The target is a thioredoxin family protein from Betaproteobacteria.

Target sequence: MTINKIAQGLHRLLLASLLVLGLAQAALAEPARAYTDAAFKAAMAEGKAVLVEVHADWCPACKKQAPLLDALSQEAPYTTIVRFRVDFDQPGTALKTLKVNSQASLLLFKGNKEIARSAFDLDPRSIRTMLAKAG

Starting antibody Fv, numbered sequentially along each chain: VH: QVQLVQSGAEVKKPGASVKVSCKASGYTFTDYLIHWVRQAPGQRLEWMGWIYPGSGKTRYSQKFQDRVTITRDTSTTTAYMELSSLRSEDTAVYYCALMDEDNPYYFPTIWGQGTMVTVSS VL: DIVMTQSPDSLAVSLGERATINCKSSQSHLDKDASDKEFAWYQQKPGQPPNLLIYWASKRASGVPDRFSGSGSGTDFTLTISSLQAEDVAVYYCHQQLGWLSTFGGGTKVEIK

This is the structural model for those sequences.
């Protein structure tokens, strides 16, 4: 009976370890969502770090910037940053709310305030330095 | 080896239309804006509009938006600018222009050779 | 719409002397880095299309001699030719893109005095 209880305990420890390892490996960054004022404010109210990306499909800088953001967002410190994308051609109120008039703009928010912004930044080291401010 | 080659000179009467072609080669046609810019003799450069060939999306300057139509054909990698209701003051050289793919930031660096359009009675 | 005002309209300068051309935009990017990155100077000689001279407000395009320099930011930009040469006789245009709008200045004709 003692041997069977030890085997059950070991089995449960192995299963728990596999679940913990599996959950840790499943934490990937979500893709950027379409910006809305409501979703933006909700993410801020949850205390999340938020990156807003201003994008136009006709913008060459935006097309170079997007894959850099996707790659950097997968780095472990940054996987929890909530990403929104503003369509520069159909921005609704976003450009006025955010006080932006340039495509290829990045705005970083934490603690219910804007903590960094840039325009036309295509250097992955510079963008990484910006994202690190959220941590 | 990026090139923009435009159609030949045109002579038009007032009230007619003109359609200038711009054949692009040496790059991925759908990826970059093509601008249209004109210059009357001895006058300033005037931006008329652009097309994004990937989607066909266009933007026009307010001055020309009622008379200009910019189009493209992706199968022939050719952009077109059509100006309608021509007047004598539309006499100008018409250019197509492209951003250099090595400089993605914003400025037409590769220009077509220009197309002279003369409007006279 | 954006208006870009160049001054002077024409400029006569002796060989070897400094030429200065100013450009003022009626509107700017809210981010200063964006305004510089979407501002350029062009040189145009008779019968030719414009050639890019300065990009990002201050960077010389390939093959442009170091006597050409650009400065300024926001709404106020300057092109300087430190020692005018005969081949510099041309019309110079400033250019800005703001969002999807592209705008040229009125041009400055530079001549030998």
């Amino acid at each position: 009976m003692t041997i069977n209880k030890i085997a059950q305990g070991l089995h449960r420890l192995l299963l728990a370890s596999l679940l913990v390892l599996g959950l840790a490996q499943a934490a990937l960054a979500e893709p950027a969502r379409a910006y809305t004022d409501a979703a933006f404010k909700a993410a801020m109210a949850e205390g999340k770090a938020v990156l807003v990306e201003v994008h136009a499909d006709w913008c060459p800088a935006c097309k170079k910037q997007a894959p850099l953001l996707d790659a950097l967002s997968q780095e472990a410190p940054y996987t929890t940053i909530v990403r929104f994308r503003v369509d520069f051609d159909q921005p609704g109120t976003a450009l006025k709310t955010l006080k932006v008039n340039s495509q290829a703009s990045l705005l970083l928010f934490k603690g219910n305030k804007e903590i960094a912004r840039s325009a036309f930044d295509l250097d992955p080291r510079s963008i990484r330095t910006m994202l690190a401010k959220a941590g | 080896q990026v090139q923009l080659v435009q159609s030949g000179a045109e002579v038009k009467k007032p009230g007619a239309s003109v359609k200038v072609s711009c054949k692009a080669s040496g790059y991925t046609f759908t990826d970059y804006l093509i601008h249209w810019v004109r210059q009357a003799p001895g006058q300033r450069l005037e931006w008329m509009g652009w097309i994004y060939p990937g989607s066909g999306k266009t933007r026009y300057s307010q001055k020309f938006q009622d008379r200009v139509t910019i189009t493209r054909d992706t199968s022939t990698t050719t952009a077109y600018m059509e100006l309608s209701s021509l007047r004598s003051e539309d006499t100008a050289v018409y250019y197509c222009a492209l951003m250099d793919e090595d400089n993605p930031y914003y400025f037409p660096t590769i220009w077509g050779q220009g197309t002279m359009v003369t409007v006279s009675s | 719409d954006i208006v870009m005002t160049q001054s002077p309209d024409s400029l006569a300068v002796s060989l070897g002397e400094r030429a200065t051309i100013n450009c003022k935009s009626s509107q700017s990017h809210l981010d200063k880095d964006a305004s510089d990155k979407e501002f350029a100077w062009y040189q145009q000689k008779p019968g030719q299309p414009p050639n890019l001279l300065i990009y990002w407000a201050s960077k010389r395009a390939s093959g442009v001699p170091d006597r050409f320099s650009g400065s300024g930011s926001g709404t106020d930009f300057t092109l300087t030719i430190s020692s005018l040469q005969a081949e510099d006789v041309a019309v110079y245009y400033c250019h800005q893109q703001l969002g999807w709008l592209s705008t040229f200045g009125g041009g400055t004709k530079v001549e030998i005095k």

Every structure and binding outcome here is computationally predicted rather than measured.

## Variant 1

Heavy Tyr52 lies against target Asp57 and Trp58, hydrogen-bonding to the Asp57 backbone and to Lys63. Heavy Pro104 meets target Lys64, and light Leu98 grazes target Asn101. What follows from heavy Y52R and P104A with light L98I?

Predicted binding is greatly reduced, so the start remains the working design. The complex cannot be placed reliably. Losing the tyrosine's combined packing and hydrogen bonding is a plausible cause, though not an isolated one.

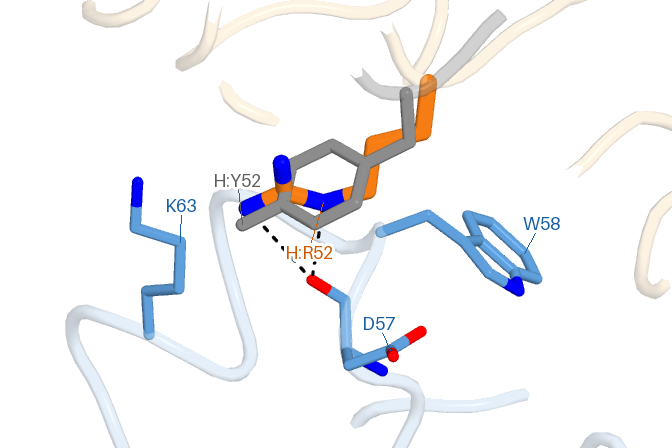
Heavy Y52R beside target Asp57, Trp58 and Lys63, with the old side chain gray, the new one orange and target residues blue. Only one of the repeated predictions is pictured each time, with dashes for its possible hydrogen bonds; the text counts only contacts that most of the models share.

## Variant 2

Heavy Leu33 and Tyr52 both contact target Trp58, while light Leu30 covers target Lys99, Val100 and Asn101. How do heavy L33T and Y52Q with light L30D fare?

The variant is far inferior by the score and is dropped. No dependable binding mode emerges, perhaps because all three replacements offer less nonpolar surface.

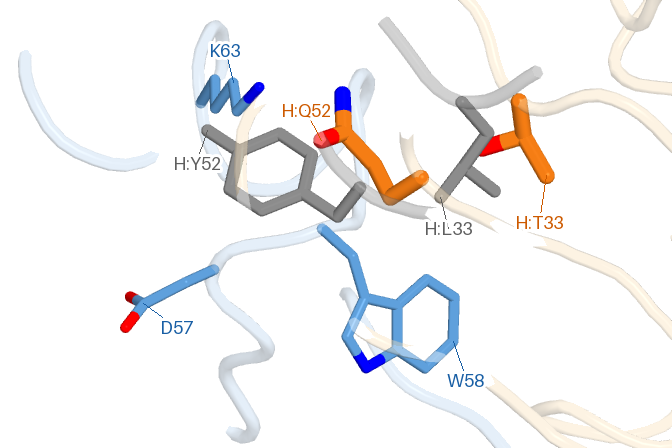
Heavy Y52Q and L33T near target Asp57, Trp58 and Lys63.

## Variant 3

Heavy Tyr105 contacts target Ala61 and Leu122, and heavy Tyr106 contacts target Ala61 and Phe120. What do heavy Y105L and Y106D do?

Predicted binding is improved, and this becomes the working design. Leu105 only brushes target Pro60, but Asp106 and light Glu38 both gain hydrogen bonds to target Gln103, and heavy Pro104 settles against Pro60. Smaller side chains may give these carboxylates better access to the glutamine's amide.

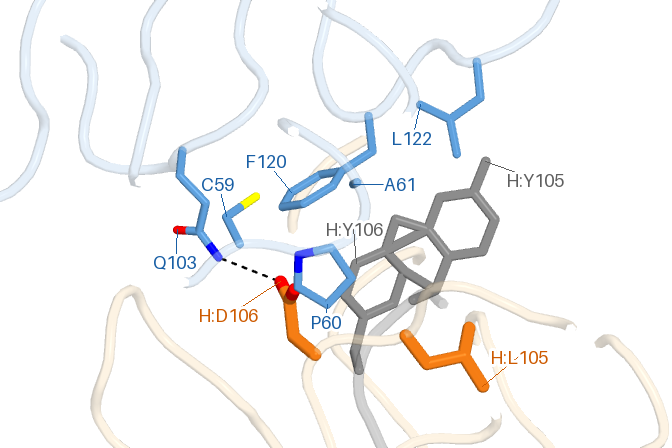
Heavy Y105L and Y106D among target Pro60, Ala61, Gln103, Phe120 and Leu122.

## Variant 4

Heavy Leu33 and Tyr52 flank target Trp58. What if heavy L33F and Y52N move the aromatic ring from one position to the other?

This is expected to be a much weaker binder and is set aside. Its placement is uncertain. Phenylalanine may crowd the site, and asparagine is probably too short to reproduce the tyrosine's contacts.

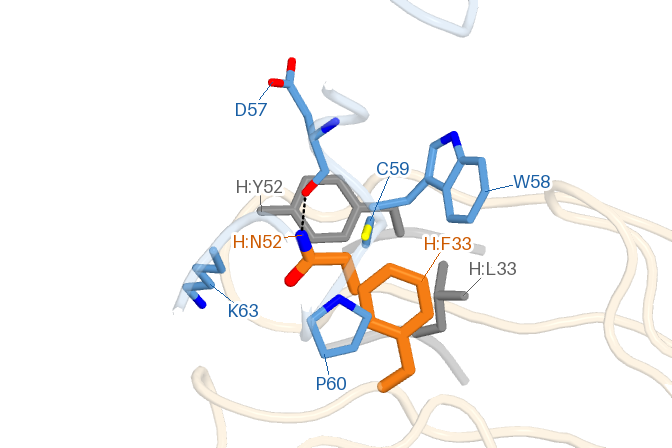
Heavy Y52N and L33F near target Asp57, Trp58, Pro60 and Lys63.

## Variant 5

Heavy Arg59 forms a salt bridge with target Asp89, light Asp31 meets target Ala119, and light Lys37 meets target Phe120. What is the effect of heavy R59D with light D31L and K37R?

Predicted binding falls sharply, and the working design stands. There is no trustworthy complex to inspect, but replacing an attractive charge pair with two acids is a likely liability.

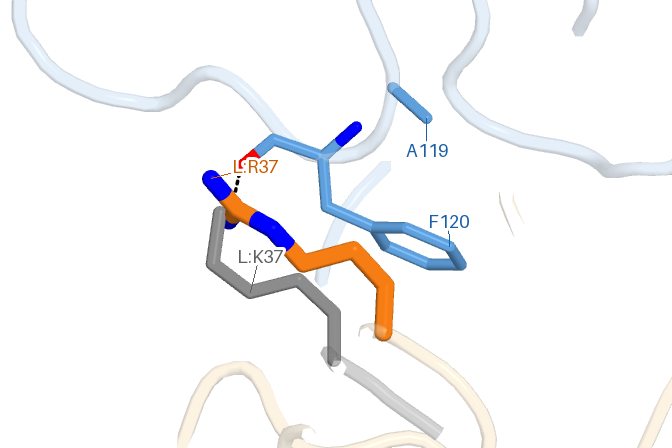
Light K37R beside target Ala119 and Phe120.

## Variant 6

Heavy Tyr32 grazes target Lys63, and light Gly99 lies just within reach of target Trp58, Phe88, Asn101 and Gln103. How does heavy Y32V with light G99Q compare?

By the score it is far inferior, and it is discarded. No convincing arrangement is found. The faint original contacts explain little, though glutamine may not fit the glycine's space.

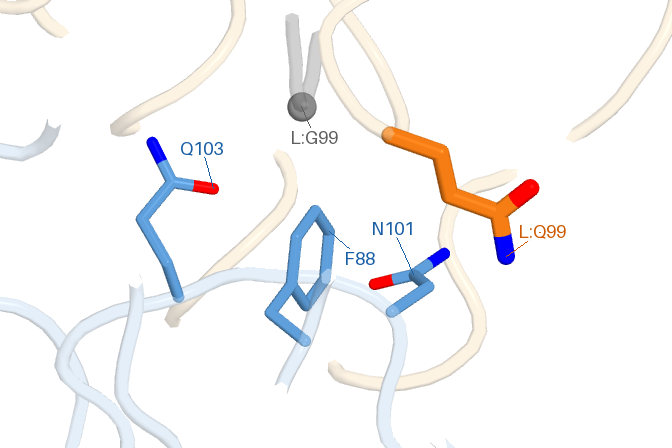
Light G99Q near target Phe88, Asn101 and Gln103.

## Variant 7

Heavy Asp31 makes a backbone hydrogen bond to target Lys63, while heavy Leu33 and Tyr52 contact target Trp58. What comes of heavy D31E, L33F and Y52V?

A much weaker binder is expected, so none is kept. The docking is again unresolved. Glutamate could retain a backbone bond, which points suspicion toward the mutations around the tryptophan.

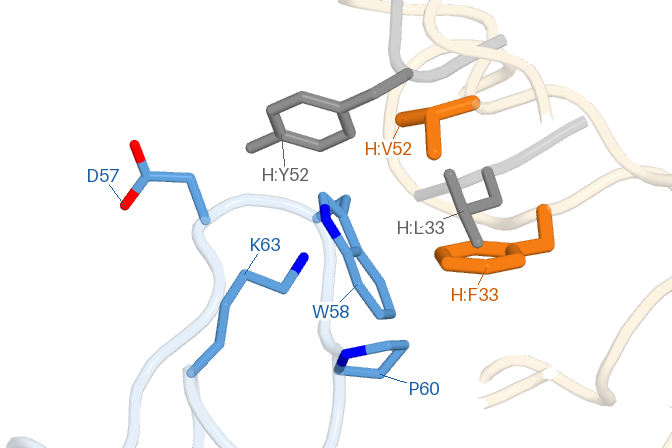
Heavy Y52V and L33F near target Asp57, Trp58, Pro60 and Lys63.

## Variant 8

Heavy Leu33 rests on target Trp58, heavy Met99 on target Pro60, and light Lys37 on target Phe120. How do heavy L33R and M99E with light K37Y change things?

Predicted binding is greatly improved, making this the working design. Arg33 keeps the Trp58 contact, Glu99 skims Trp58 and Pro60, and Tyr37 reaches target Ala61 as well as Phe120. Heavy Lys57 gains a salt bridge to target Asp89, although light Leu30 loses several contacts. Arginine may suit the tryptophan through a cation–π interaction, but the gain belongs to the mutations together.

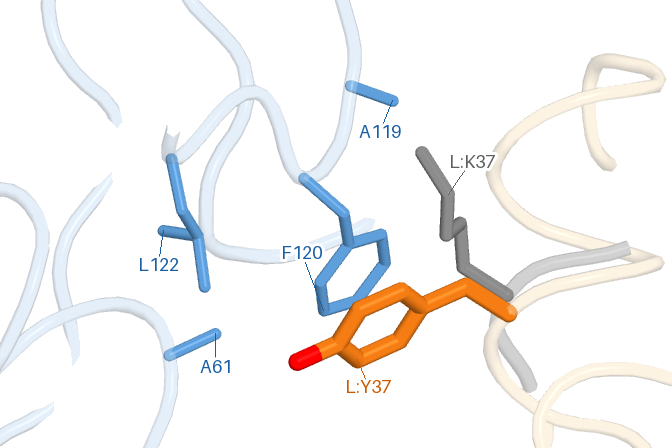
Light K37Y among target Ala61, Ala119, Phe120 and Leu122.

## Variant 9

Light Asp31 now just grazes target Ala119, and light Tyr37 contacts target Ala61 and Phe120. What happens with light D31G and the reversion Y37K?

The result is inferior by the score and is not retained. Gly31 brushes target Asn101, Lys37 holds only Phe120, and heavy Pro104 leaves target Pro60. Reduced packing, or a looser loop with glycine, could be responsible.

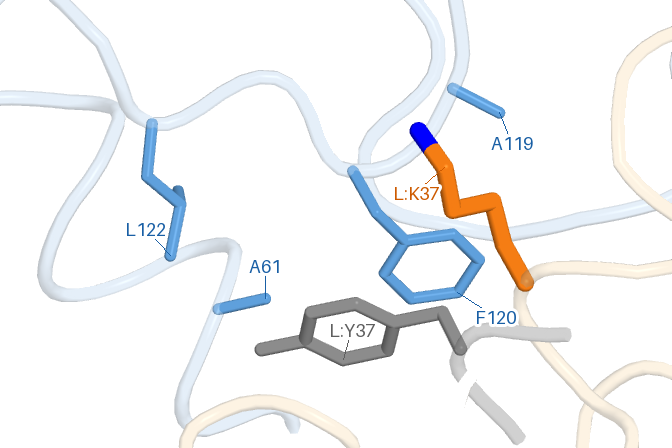
Light Y37K among target Ala61, Ala119, Phe120 and Leu122.

## Variant 10

Heavy Arg33 contacts target Trp58, heavy Asp106 hydrogen-bonds to target Gln103, and light Ala34 sits against target Phe120. Where do heavy R33Y and D106N with light A34K lead?

Predicted binding is greatly reduced, leaving the working design in place. No reliable complex results. Tyrosine removes the charge beside the tryptophan, and lysine may be too long for the alanine's place.

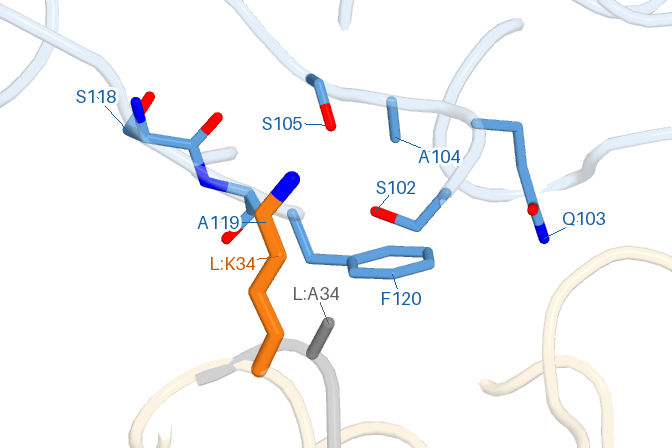
Light A34K, laid onto the earlier design's pose, near target Gln103, Ala119 and Phe120.

## Variant 11

Heavy Arg33 meets target Trp58, and heavy Arg59 pairs with target Asp89. Light Asp33 grazes target Ala119, and light Tyr37 meets target Ala61 and Phe120. What about heavy R33W and R59L with light D33S and Y37H?

This variant is expected to bind far more weakly and is dropped. Its position on the target is unclear. Leucine cannot form the salt bridge, and tryptophan may overfill heavy position 33.

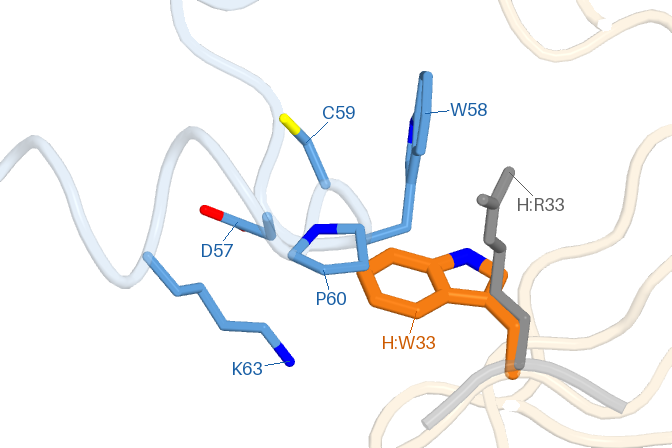
Heavy R33W, laid onto the earlier design's pose, near target Asp57, Trp58, Pro60 and Lys63.

## Variant 12

Heavy Arg59 pairs with target Asp89, light Leu30 contacts target Asn101, and light Gly99 skims target Trp58, Phe88 and Gln103. How does heavy R59K with light L30M and G99S perform?

It is far inferior by the score and goes no further. Met30 contacts target Lys99 and Asn101, and Ser99 meets Phe88 and hydrogen-bonds to the Asn101 backbone. Heavy Lys59, however, has no stable partner, suggesting that the salt bridge needs arginine's reach and geometry as well as its charge.

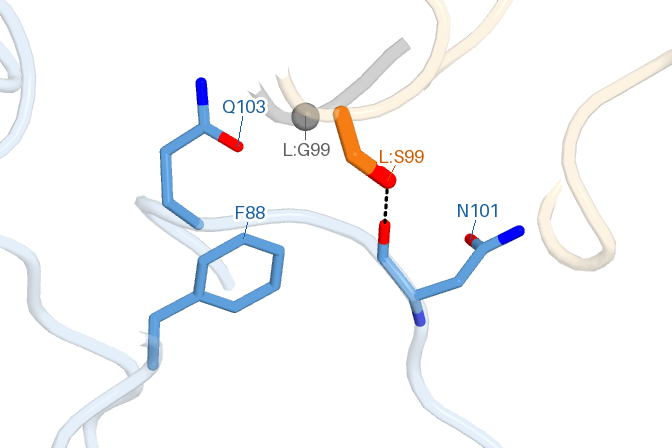
Light G99S near target Phe88, Asn101 and Gln103.

## Variant 13

Heavy Glu101 and Asp102 make no lasting target contact. Light Asp31 grazes target Ala119, and light Tyr37 meets target Ala61 and Phe120. What results from heavy E101D and D102E with light D31N and Y37R?

A stronger binder is expected, and it becomes the working design. Heavy Asp101 brushes target Lys64, while Glu102 stays unengaged. Asn31 sits more firmly on Ala119, and Arg37 keeps only Phe120. Heavy Glu99 closes on target Pro60, and light Leu30 regains target Lys99 and Val100. The benefit may come from these small adjustments together. Light Arg37 also appeared in variant 5, so it was probably not the problem there.

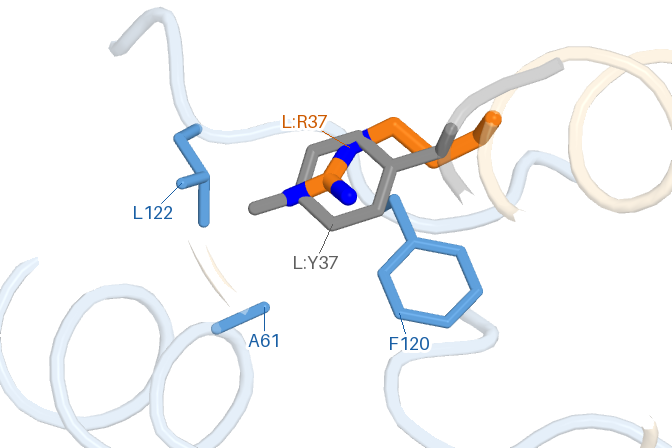
Light Y37R near target Ala61, Phe120 and Leu122.

## Variant 14

Heavy Arg33 lies on target Trp58, light Ser28 makes a backbone hydrogen bond to target Asn101, and light His29 skims target Asn101 and Ser102. What do heavy R33I with light S28R and H29F bring?

Predicted binding drops steeply, so they are rejected. Ile33 still contacts Trp58 and Phe29 grazes Asn101, but Arg28 loses the hydrogen bond. Heavy Glu99 also loses its packing on target Pro60, and light Glu38 its bond to target Gln103. Nonpolar contact with the tryptophan apparently cannot offset these losses.

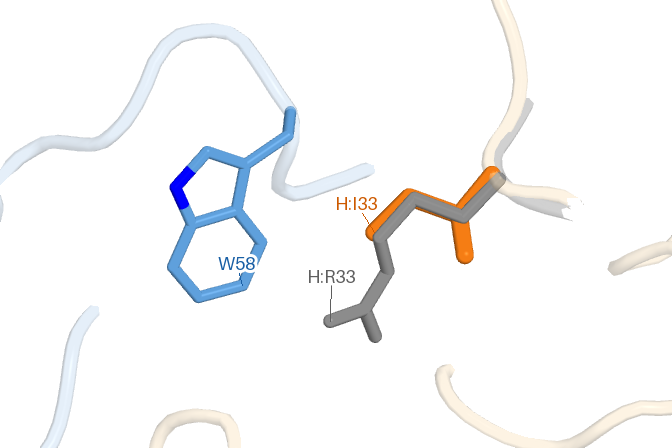
Heavy R33I beside target Trp58.

## Variant 15

Heavy Tyr52 still engages target Asp57, Trp58 and Lys63, and light Gly99 lies near target Phe88. How do heavy Y52L and light G99S fare?

The variant is inferior by the score and is not adopted. Ser99 contacts Phe88, while Leu52 keeps Trp58 but loses both hydrogen bonds. Heavy Lys57 shifts from target Asp89 to a salt bridge with Asp57. Leucine seems to supply only part of what tyrosine does, though the serine may share the blame.

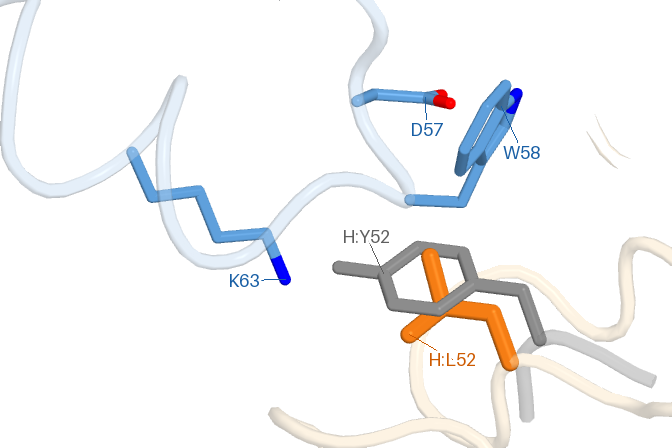
Heavy Y52L beside target Asp57, Trp58 and Lys63.

## The overall best design

Variant 13 is the best, far superior to the start by the score and with a confidently predicted interface. It carries heavy L33R, M99E, E101D, D102E, Y105L and Y106D, and light D31N and K37R.

Final sequence: VH: QVQLVQSGAEVKKPGASVKVSCKASGYTFTDYRIHWVRQAPGQRLEWMGWIYPGSGKTRYSQKFQDRVTITRDTSTTTAYMELSSLRSEDTAVYYCALEDDENPLDFPTIWGQGTMVTVSS VL: DIVMTQSPDSLAVSLGERATINCKSSQSHLNKDASDREFAWYQQKPGQPPNLLIYWASKRASGVPDRFSGSGSGTDFTLTISSLQAEDVAVYYCHQQLGWLSTFGGGTKVEIK

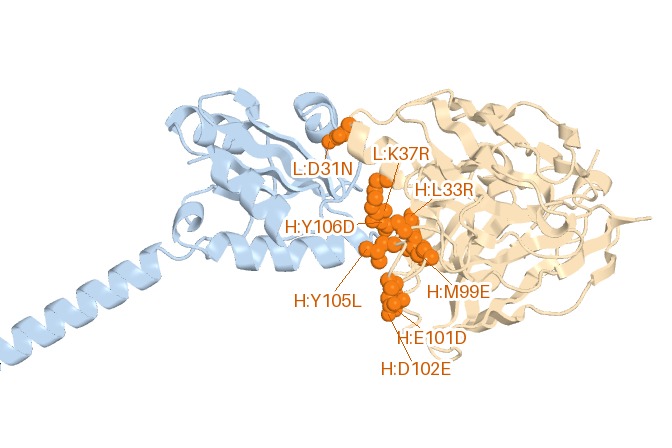
The final complex, with the target pale blue, the binder pale orange and side chains that differ from the start as orange spheres.

## What the predictions favor

The predictions favor surrounding target Trp58 with heavy Arg33, Trp50, Tyr52 and Lys57 and light Trp100. Heavy position 52 appears to need a ring that also hydrogen-bonds, and heavy position 59 an arginine for target Asp89.

Target Phe120 is best served by a small light Ala34, alongside light Arg37 and Glu38, whose carboxylate bonds to target Gln103. Light Ser28 and Leu30 hold target Asn101 through backbone hydrogen bonds. Heavy positions 105 and 106 do better with leucine and aspartate than with two tyrosines, and in the final model these rest on target Lys64 and Pro60, respectively.

The changes to avoid are replacing heavy Tyr52 or Arg59, putting an aromatic ring at heavy position 33, and enlarging light Gly99. Each appears only in variants with reduced predicted binding, though always alongside other mutations.